# Reading a minibinder's interface with cytidylate kinase

One lysine stood out on the surface of our target, cytidylate kinase: in the starting complex, three acidic side chains and two hydrophobic ones gathered around it, all from a 94-residue helical minibinder. Nothing was measured at the bench; every structure and every effect on binding was computed.

Target sequence: MKIAISGKAGTGKSSVAKLLAGKLKYRHYSMGDIQREIAKKKGISIAELGELEKTDPGIDNMIDERQREIGRREGDFVIDSWLSAYFIPDAYRIFLDGNLEERAKRITKTREAESHRTIEEAAASIRQREQTNRKRWMKFYGFDFLDMKNYDLVIDTTGKGLDEVFGIIYKNIKDKKYL

Starting binder: GLTPAELEEELRLIFRRLVLRYIAWENARGQAAYRAAASEEEREAVFEALDEVDERDIPIFRELRADLERSIAAGTDPAEYERRLERRLEALRQ

Predicted structure:
């Protein structure tokens, strides 16, 4: 089956996606995997691609099209990205939500670039980035990534560890495959 | 000239560039209002006001996306499309 995992920052989206893909013996696609593919195709480093992304809208178009291509050509995968539910609408679409302060705390502990910020500073930054992205994607794609009607399963990760979130997803997928 | 695929790509690049520039301009205005806010309550009001503006603009951007698809189908000259889109986005700044 096709599985698309989206979610707010600090909800463990990539970790859950990796565990799920490993359990199902599916390929896992992250945004980083897609970017590395594009960098290889262009014969440049991932760092050079990162610089191009700042100024070249063609890179964003390639990233979008790669997600669509995965959805068209493959039947068994887990993809994790902010907009995978938009690009692959026939996937089983999962959204990971959570309390802002808990998500900010996780980010300050797990991301080196964020480790020197207070929880309050991280939370403000996360909130501002989420509103900026929501506005950008609403206007550009016509897609509201925070409208829960876009998803087949929404999980509040507040107070839940990685294994519990994985277990909820895995149970729901087994019930769907059984039916 | 350009193949249909090359023309489509050019029109999509124009759309992405100009729309993202408009959104960046709009975000810069929102950041200025955010920095001027003296309290968390005032910052919350800035976020809510920005959401109201975005709801007003949603049908406009739906039309801008539809115009892109019509321009691709029509094989519209990229320079003509760019000028038309620029005029529409400038009107939104007013």
């Amino acid at each position: 089956m096709k599985i698309a995992i989206s979610g707010k920052a600090g909800t463990g989206k990539s970790s859950v996606a990796k565990l799920l893909a490993g359990k199902l013996k599916y390929r896992h696609y992250s945004m980083g995997d897609i970017q590395r593919e594009i960098a290889k195709k262009k014969g440049i480093s991932i760092a050079e691609l990162g610089e191009l992304e700042k100024t070249d809208p063609g890179i964003d178009n390639m990233i979008d099209e790669r997600q669509r291509e995965i959805g068209r050509r493959e039947g068994d995968f887990v993809i994790d990205s902010w907009l995978s539910a938009y690009f692959i609408p026939d996937a089983y679409r999962i959204f990971l939500d959570g309390n802002l302060e808990e998500r900010a705390k996780r980010i300050t502990k797990t991301r080196e670039a964020e480790s020197h910020r207070t929880i309050e500073e991280a939370a403000a930054s996360i909130r501002q980035r989420e509103q900026t992205n929501r506005k950008r994607w609403m206007k550009f794609y016509g897609f509201d990534f925070l409208d829960m009607k876009n998803y087949d399963l929404v999980i509040d990760t507040t107070g839940k560890g990685l294994d519990e979130v994985f277990g909820i997803i895995y149970k729901n997928i087994k019930d769907k495959k059984y039916l | 000239g350009l193949t249909p695929a090359e023309l489509e790509e050019e029109l999509r690049l124009i759309f992405r560039r100009l729309v993202l520039r408009y959104i960046a301009w709009e975000n810069a205005r929102g950041q200025a209002a955010y920095r001027a806010a003296a309290s968390e309550e005032e910052r919350e009001a800035v976020f809510e006001a920005l959401d109201e503006v975005d709801e007003r603009d949603i049908p406009i951007f739906r039309e801008l996306r539809a115009d892109l698809e019509r321009s691709i189908a029509a094989g519209t000259d990229p320079a003509e499309y760019e000028r038309r889109l620029e005029r529409r986005l400038e009107a939104l700044r007013q």

That lysine was the target's Lys139. Each design was built on the template, meaning the best binder so far, beginning with the starting sequence.

## Phe15Val/Phe61Asp

We begin with two binder rings: Phe15 rested against target Phe140, and Phe61 against Lys139. With valine and aspartate in their places, computed binding went down sharply. No reliable bound arrangement emerged, so lost aromatic packing was only a plausible explanation.

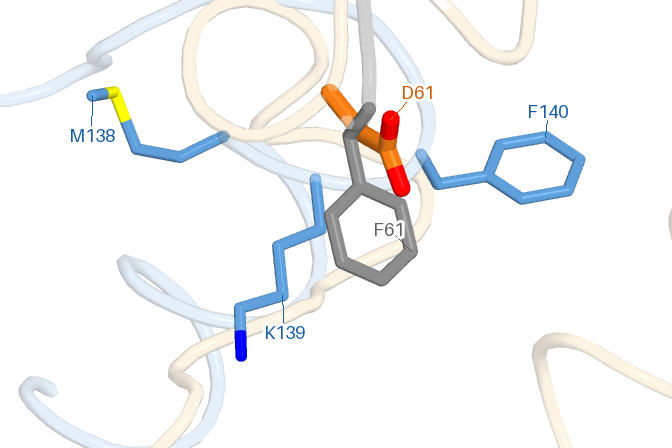
Phe61Asp laid onto the template's pose near Met138, Lys139 and Phe140, with the old side chain gray, the new one orange and target residues blue. Dashes in these pictures mark polar contacts in a single prediction; the discussion ignores those that don't recur across predictions.

## Arg16Tyr/Ile23Thr

On the binder's first helix, Arg16 formed salt bridges with target Asp60 and Asp64 and a hydrogen bond with Asn61, while Ile23 leaned on Arg136 and Lys139. Changing both was predicted to be very damaging. The complex became uncertain, perhaps because tyrosine could not replace arginine's charge.

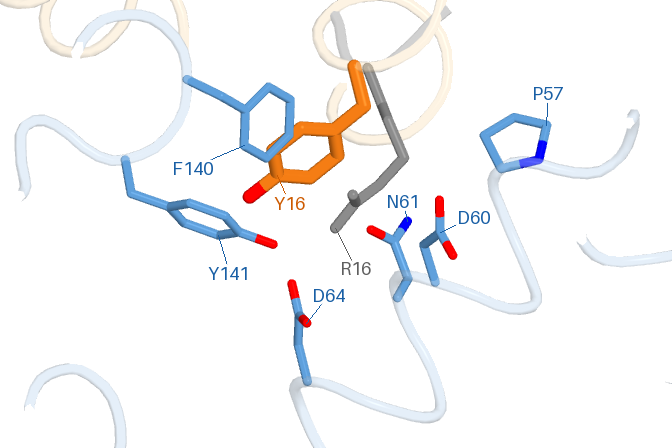
Arg16Tyr overlaid on the template's pose, with target Asp60, Asn61 and Asp64.

## Leu13Phe/Asp57Asn

Binder Leu13 touched target Pro57, and binder Asp57 paired with Lys139. Enlarging the first and neutralizing the second was predicted to diminish binding greatly. The binder could not be placed reliably; crowding or the missing charge might have been responsible.

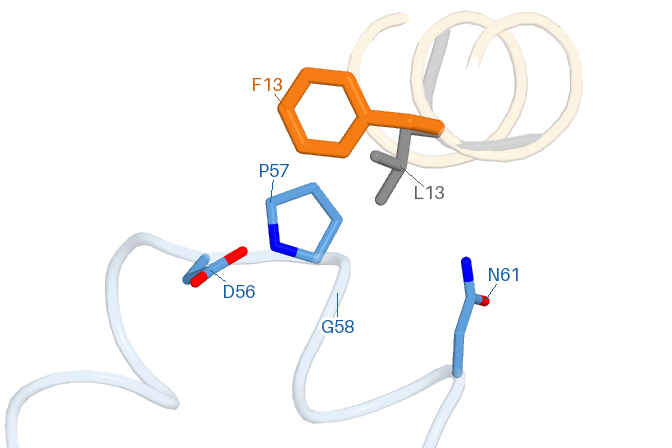
Leu13Phe superimposed on the template's pose beside target Pro57, Gly58 and Asn61.

## Ile58His

Ile58, on the binder's second helix, lay against target Met138. Histidine here was enough to send computed binding far down. No trustworthy pose resulted, but a polar ring probably suited methionine less well than a hydrocarbon side chain did.

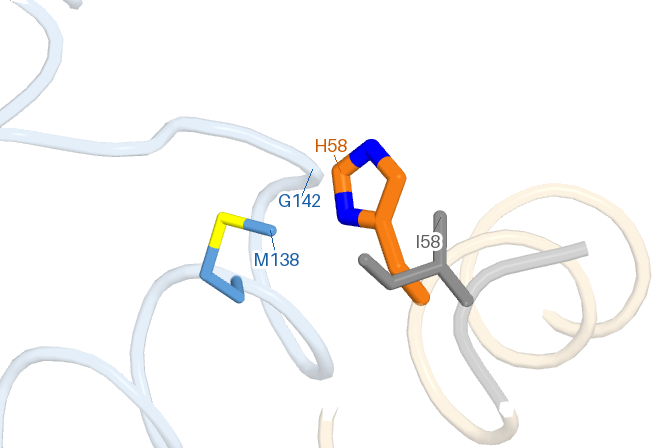
Ile58His set onto the template's pose near target Met138 and Gly142.

## Arg17Ser

Binder Arg17 only grazed target Pro57. Its replacement by serine was predicted to be severely damaging, and left the docking uncertain. So faint a contact did not explain the loss.

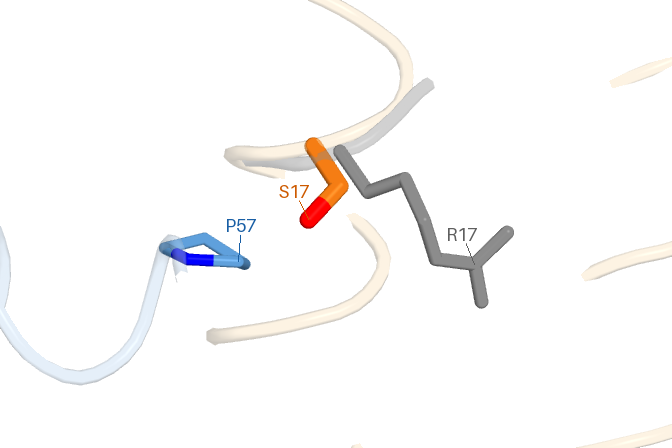
Arg17Ser and target Pro57, shown in the template's pose.

## Asp54Gly/Arg65Ser

Along the binder's second helix, Asp54 touched target Lys135 and paired with Lys139, while Arg65 hydrogen-bonded to the Lys139 backbone and lay against Tyr141. Computed binding fell steeply when both were shortened. There was no dependable complex to inspect, though lost contacts and glycine's tendency to loosen helices were both candidates.

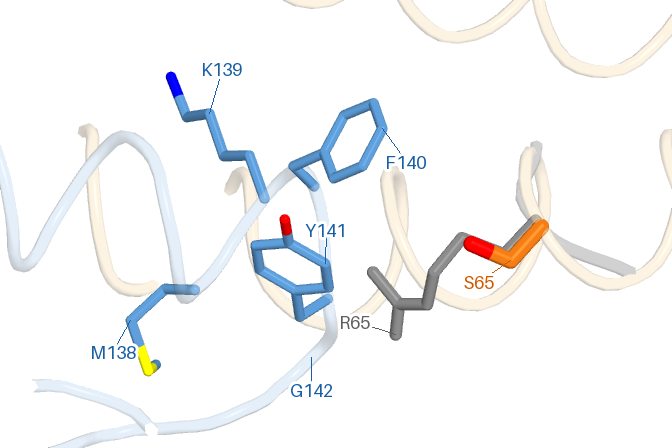
Arg65Ser overlaid on the template's pose by target Met138, Lys139 and Tyr141.

## Leu13Arg/Phe61Tyr

This design put a charge at binder Leu13, next to target Pro57, and added a hydroxyl to Phe61, next to target Lys139. The pair was predicted to diminish binding drastically. Its pose was unresolved, and either position may have preferred a nonpolar side chain.

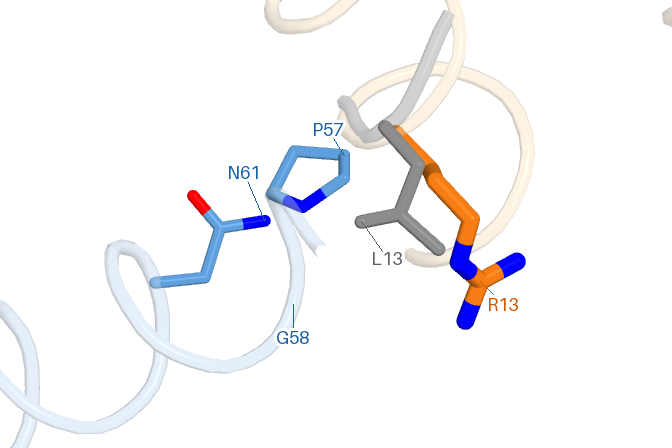
Leu13Arg laid onto the template's pose near target Pro57, Gly58 and Asn61.

## Leu20Asp/Leu50Ala

In the starting binder, still the template, Leu20 sat against target Arg136 and Leu50 brushed Lys135. Substituting aspartate and alanine was predicted to boost binding, and this design became the template.

Asp20 formed a salt bridge with Arg136 and touched target Phe140, whereas Ala50 made no lasting contact. Elsewhere, binder Val19 and Tyr22 met Lys139, and Glu26 paired with Lys135. Giving Arg136 an opposite charge seemed the likeliest benefit, although neither change was tried alone.

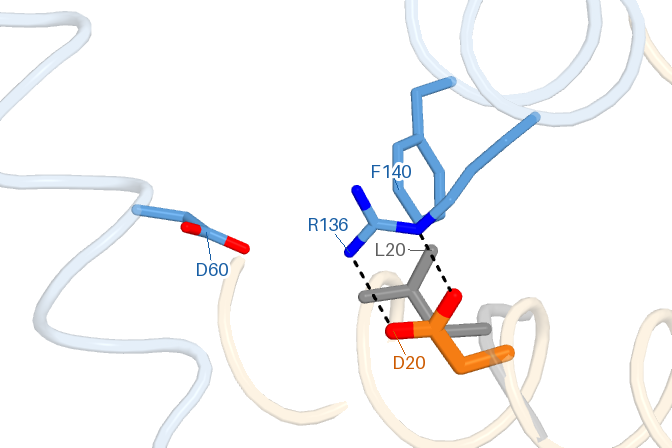
Leu20Asp with target Asp60, Arg136 and Phe140.

## Phe15Ile/Asp57Met

Binder Phe15 contacted target Phe140, and Asp57 offered its charge to Lys139. With isoleucine and methionine there, computed binding dropped a long way. No convincing pose remained; presumably hydrophobic bulk could not stand in for the ring, the acid, or both.

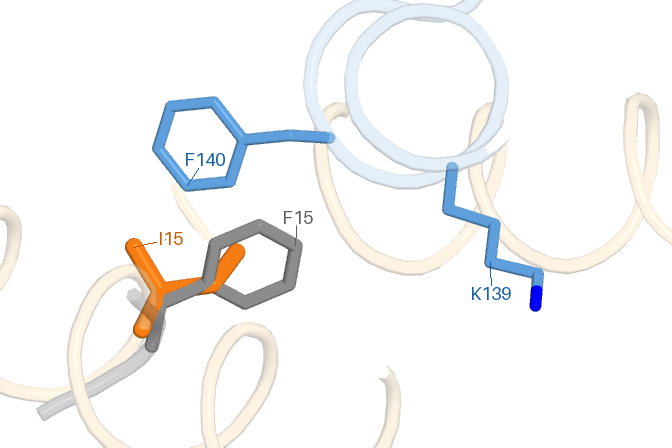
Phe15Ile beside target Lys139 and Phe140.

## Asp57Glu

Here binder Asp57, a salt-bridge partner of target Lys139, grew by one methylene group. The change was predicted to be advantageous and was carried forward.

Glu57 kept the bridge. Farther away, binder Asn27 gained a hydrogen bond to target Thr132, while binder Phe47 met Gln128 and bonded through its backbone to Gln131. The longer acid may have let the helices settle more favorably while still reaching the lysine.

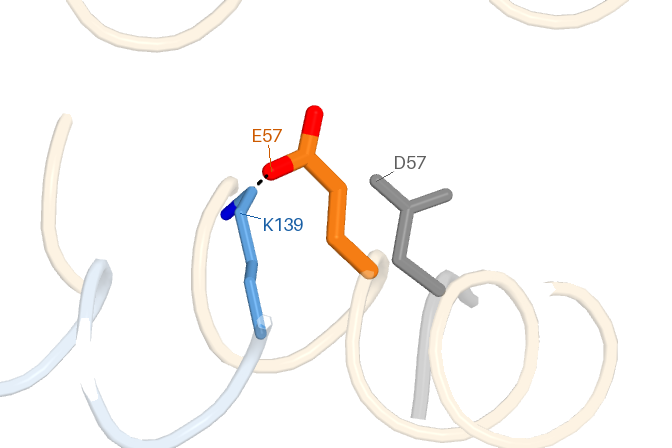
Asp57Glu next to target Lys139.

## Asp20Lys/Ala79Glu

Binder Asp20 paired with target Arg136 but also lay near the like-charged Asp60; Ala79, on the third helix, had no persistent target contact. Computed binding went down with lysine and glutamate at these positions.

Lys20 bridged to Asp60 and hydrogen-bonded to the backbone of target Glu53, while binder Arg16 lost hold of Tyr141. Arg136 thus appeared the more useful partner for position 20, though Glu79 could have contributed.

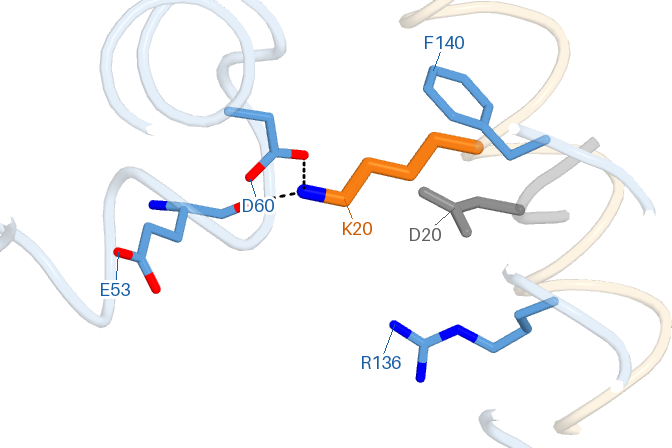
Asp20Lys among target Glu53, Asp60, Arg136 and Phe140.

## Asn27Phe/Glu44Tyr

Binder Asn27 hydrogen-bonded to target Thr132 and Lys135, and Glu44 formed a salt bridge with Arg127. Making both aromatic was predicted to diminish binding. Neither ring found a steady partner, and binder Glu26 lost its bridge to Lys135, suggesting that this polar stretch favored polar side chains.

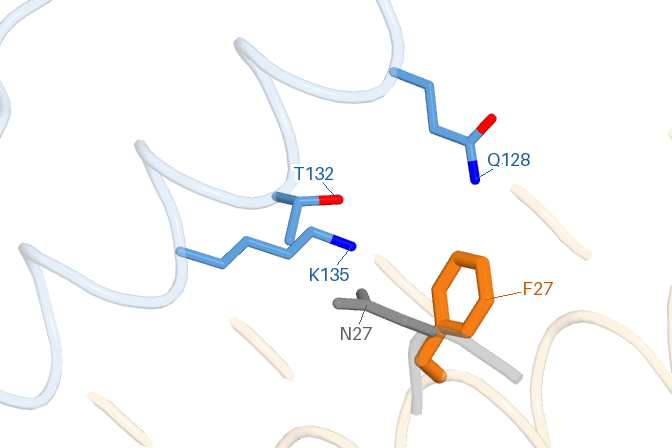
Asn27Phe near target Gln128, Thr132 and Lys135.

## Arg16Val/Glu44Tyr

In the template, Arg16 reached target Pro57, Asn61, Asp64 and Tyr141, while Glu44 paired with Arg127. Valine and tyrosine were predicted to be highly damaging. Val16 touched only target Phe140, and Tyr44 again held nothing steadily. Because Glu44Tyr also featured in the previous, milder loss, suspicion fell mainly on removing the arginine.

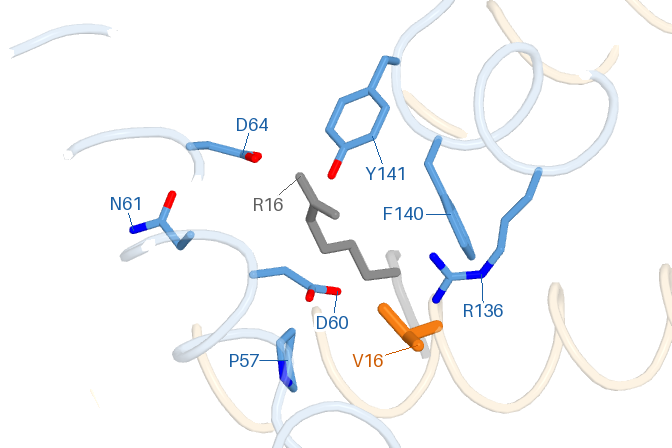
Arg16Val with target Asn61, Asp64, Phe140 and Tyr141.

## Ile23Val/Asp54Ser

Binder Ile23 lay against target Arg136 and Lys139, and Asp54 against Lys135. When both were trimmed, computed binding went up, giving a new template.

Val23 contacted Lys135 and Lys139, while Ser54 only skimmed Lys135. Asp54 had already lost its bridge to Lys139, so its charge may have been dispensable, but the contacts did not clearly explain the gain.

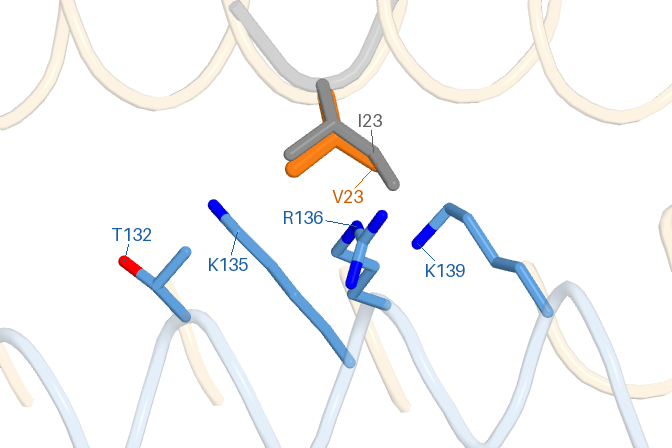
Ile23Val beside target Lys135, Arg136 and Lys139.

## Arg16Tyr/Val19Tyr

Binder Arg16 now bridged both target Asp60 and Asp64, and Val19 nestled against Lys139 and Phe140. Two tyrosines here were predicted to diminish binding severely.

Tyr16 retained only Phe140, and Tyr19 touched Lys139 and hydrogen-bonded to the Lys135 backbone. The binder shifted, and its Tyr22 left Lys139. Lost charge pairing and added bulk could each have played a part.

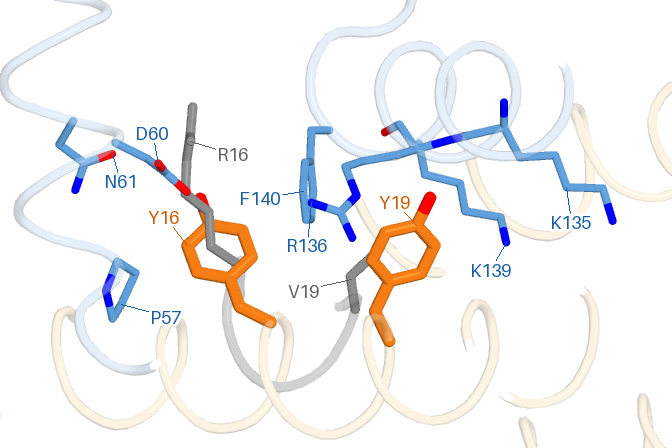
Arg16Tyr/Val19Tyr with target Asp60, Lys135, Lys139 and Phe140.

## Glu44Tyr/Arg65Asp

Binder Glu44 paired with target Arg127, while Arg65 bonded to the backbone of Met138 and Lys139 and rested on Tyr141. Computed binding plunged with tyrosine and aspartate, and no credible pose emerged. One likely factor was that aspartate's side chain could not donate hydrogen bonds to backbone carbonyls.

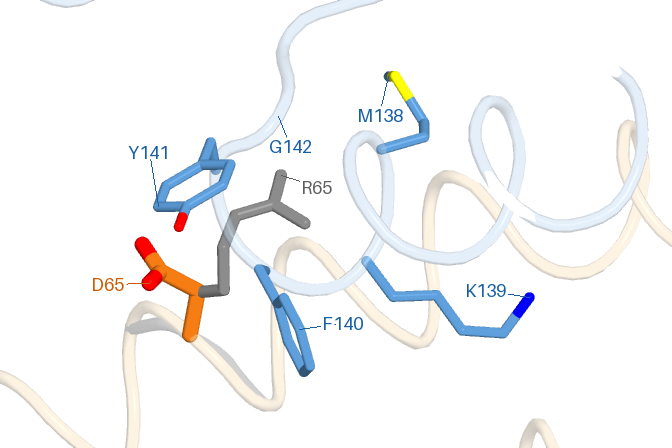
Arg65Asp overlaid on the template's pose near target Met138, Lys139 and Tyr141.

## Leu20Asp/Ile23Val/Leu50Ala/Asp54Ser/Asp57Glu

The best design overall combined these five changes and was predicted to bind far better than the start, with a confidently modelled interface.

Its sequence: GLTPAELEEELRLIFRRLVDRYVAWENARGQAAYRAAASEEEREAVFEAADEVSEREIPIFRELRADLERSIAAGTDPAEYERRLERRLEALRQ

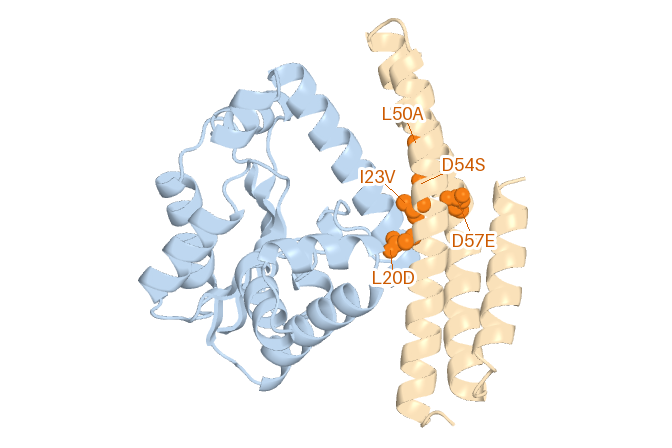
The whole final complex, with the target pale blue, the binder pale orange and side chains that differ from the start as orange spheres.

So what did this target want? On the binder's first helix, the predictions favored Arg16 facing target Asp60, Asn61 and Asp64, and an acid at position 20 facing Arg136. Hydrophobic Leu13 covered target Pro57, and Phe15 and Val19 covered Phe140. Around target Lys139, the favored binder placed Glu26 and Glu57 to meet the charge, with Val19, Tyr22, Val23 and Phe61 supplying packing.

The predictions also favored keeping binder Ile58 against target Met138, Arg65 against the neighboring target backbone, and polar Asn27 and Glu44 opposite Thr132 and Arg127. Small side chains sufficed at positions 50 and 54, while Arg17 mattered despite its slight contact.

They argued against removing the arginines at 16, 17 and 65, replacing the phenylalanines at 15 and 61, neutralizing position 57, making position 20 positive, or putting rings at 27, 44 and 58. Only the warnings for positions 17 and 58 rested on single changes; the others were inferred from pairs.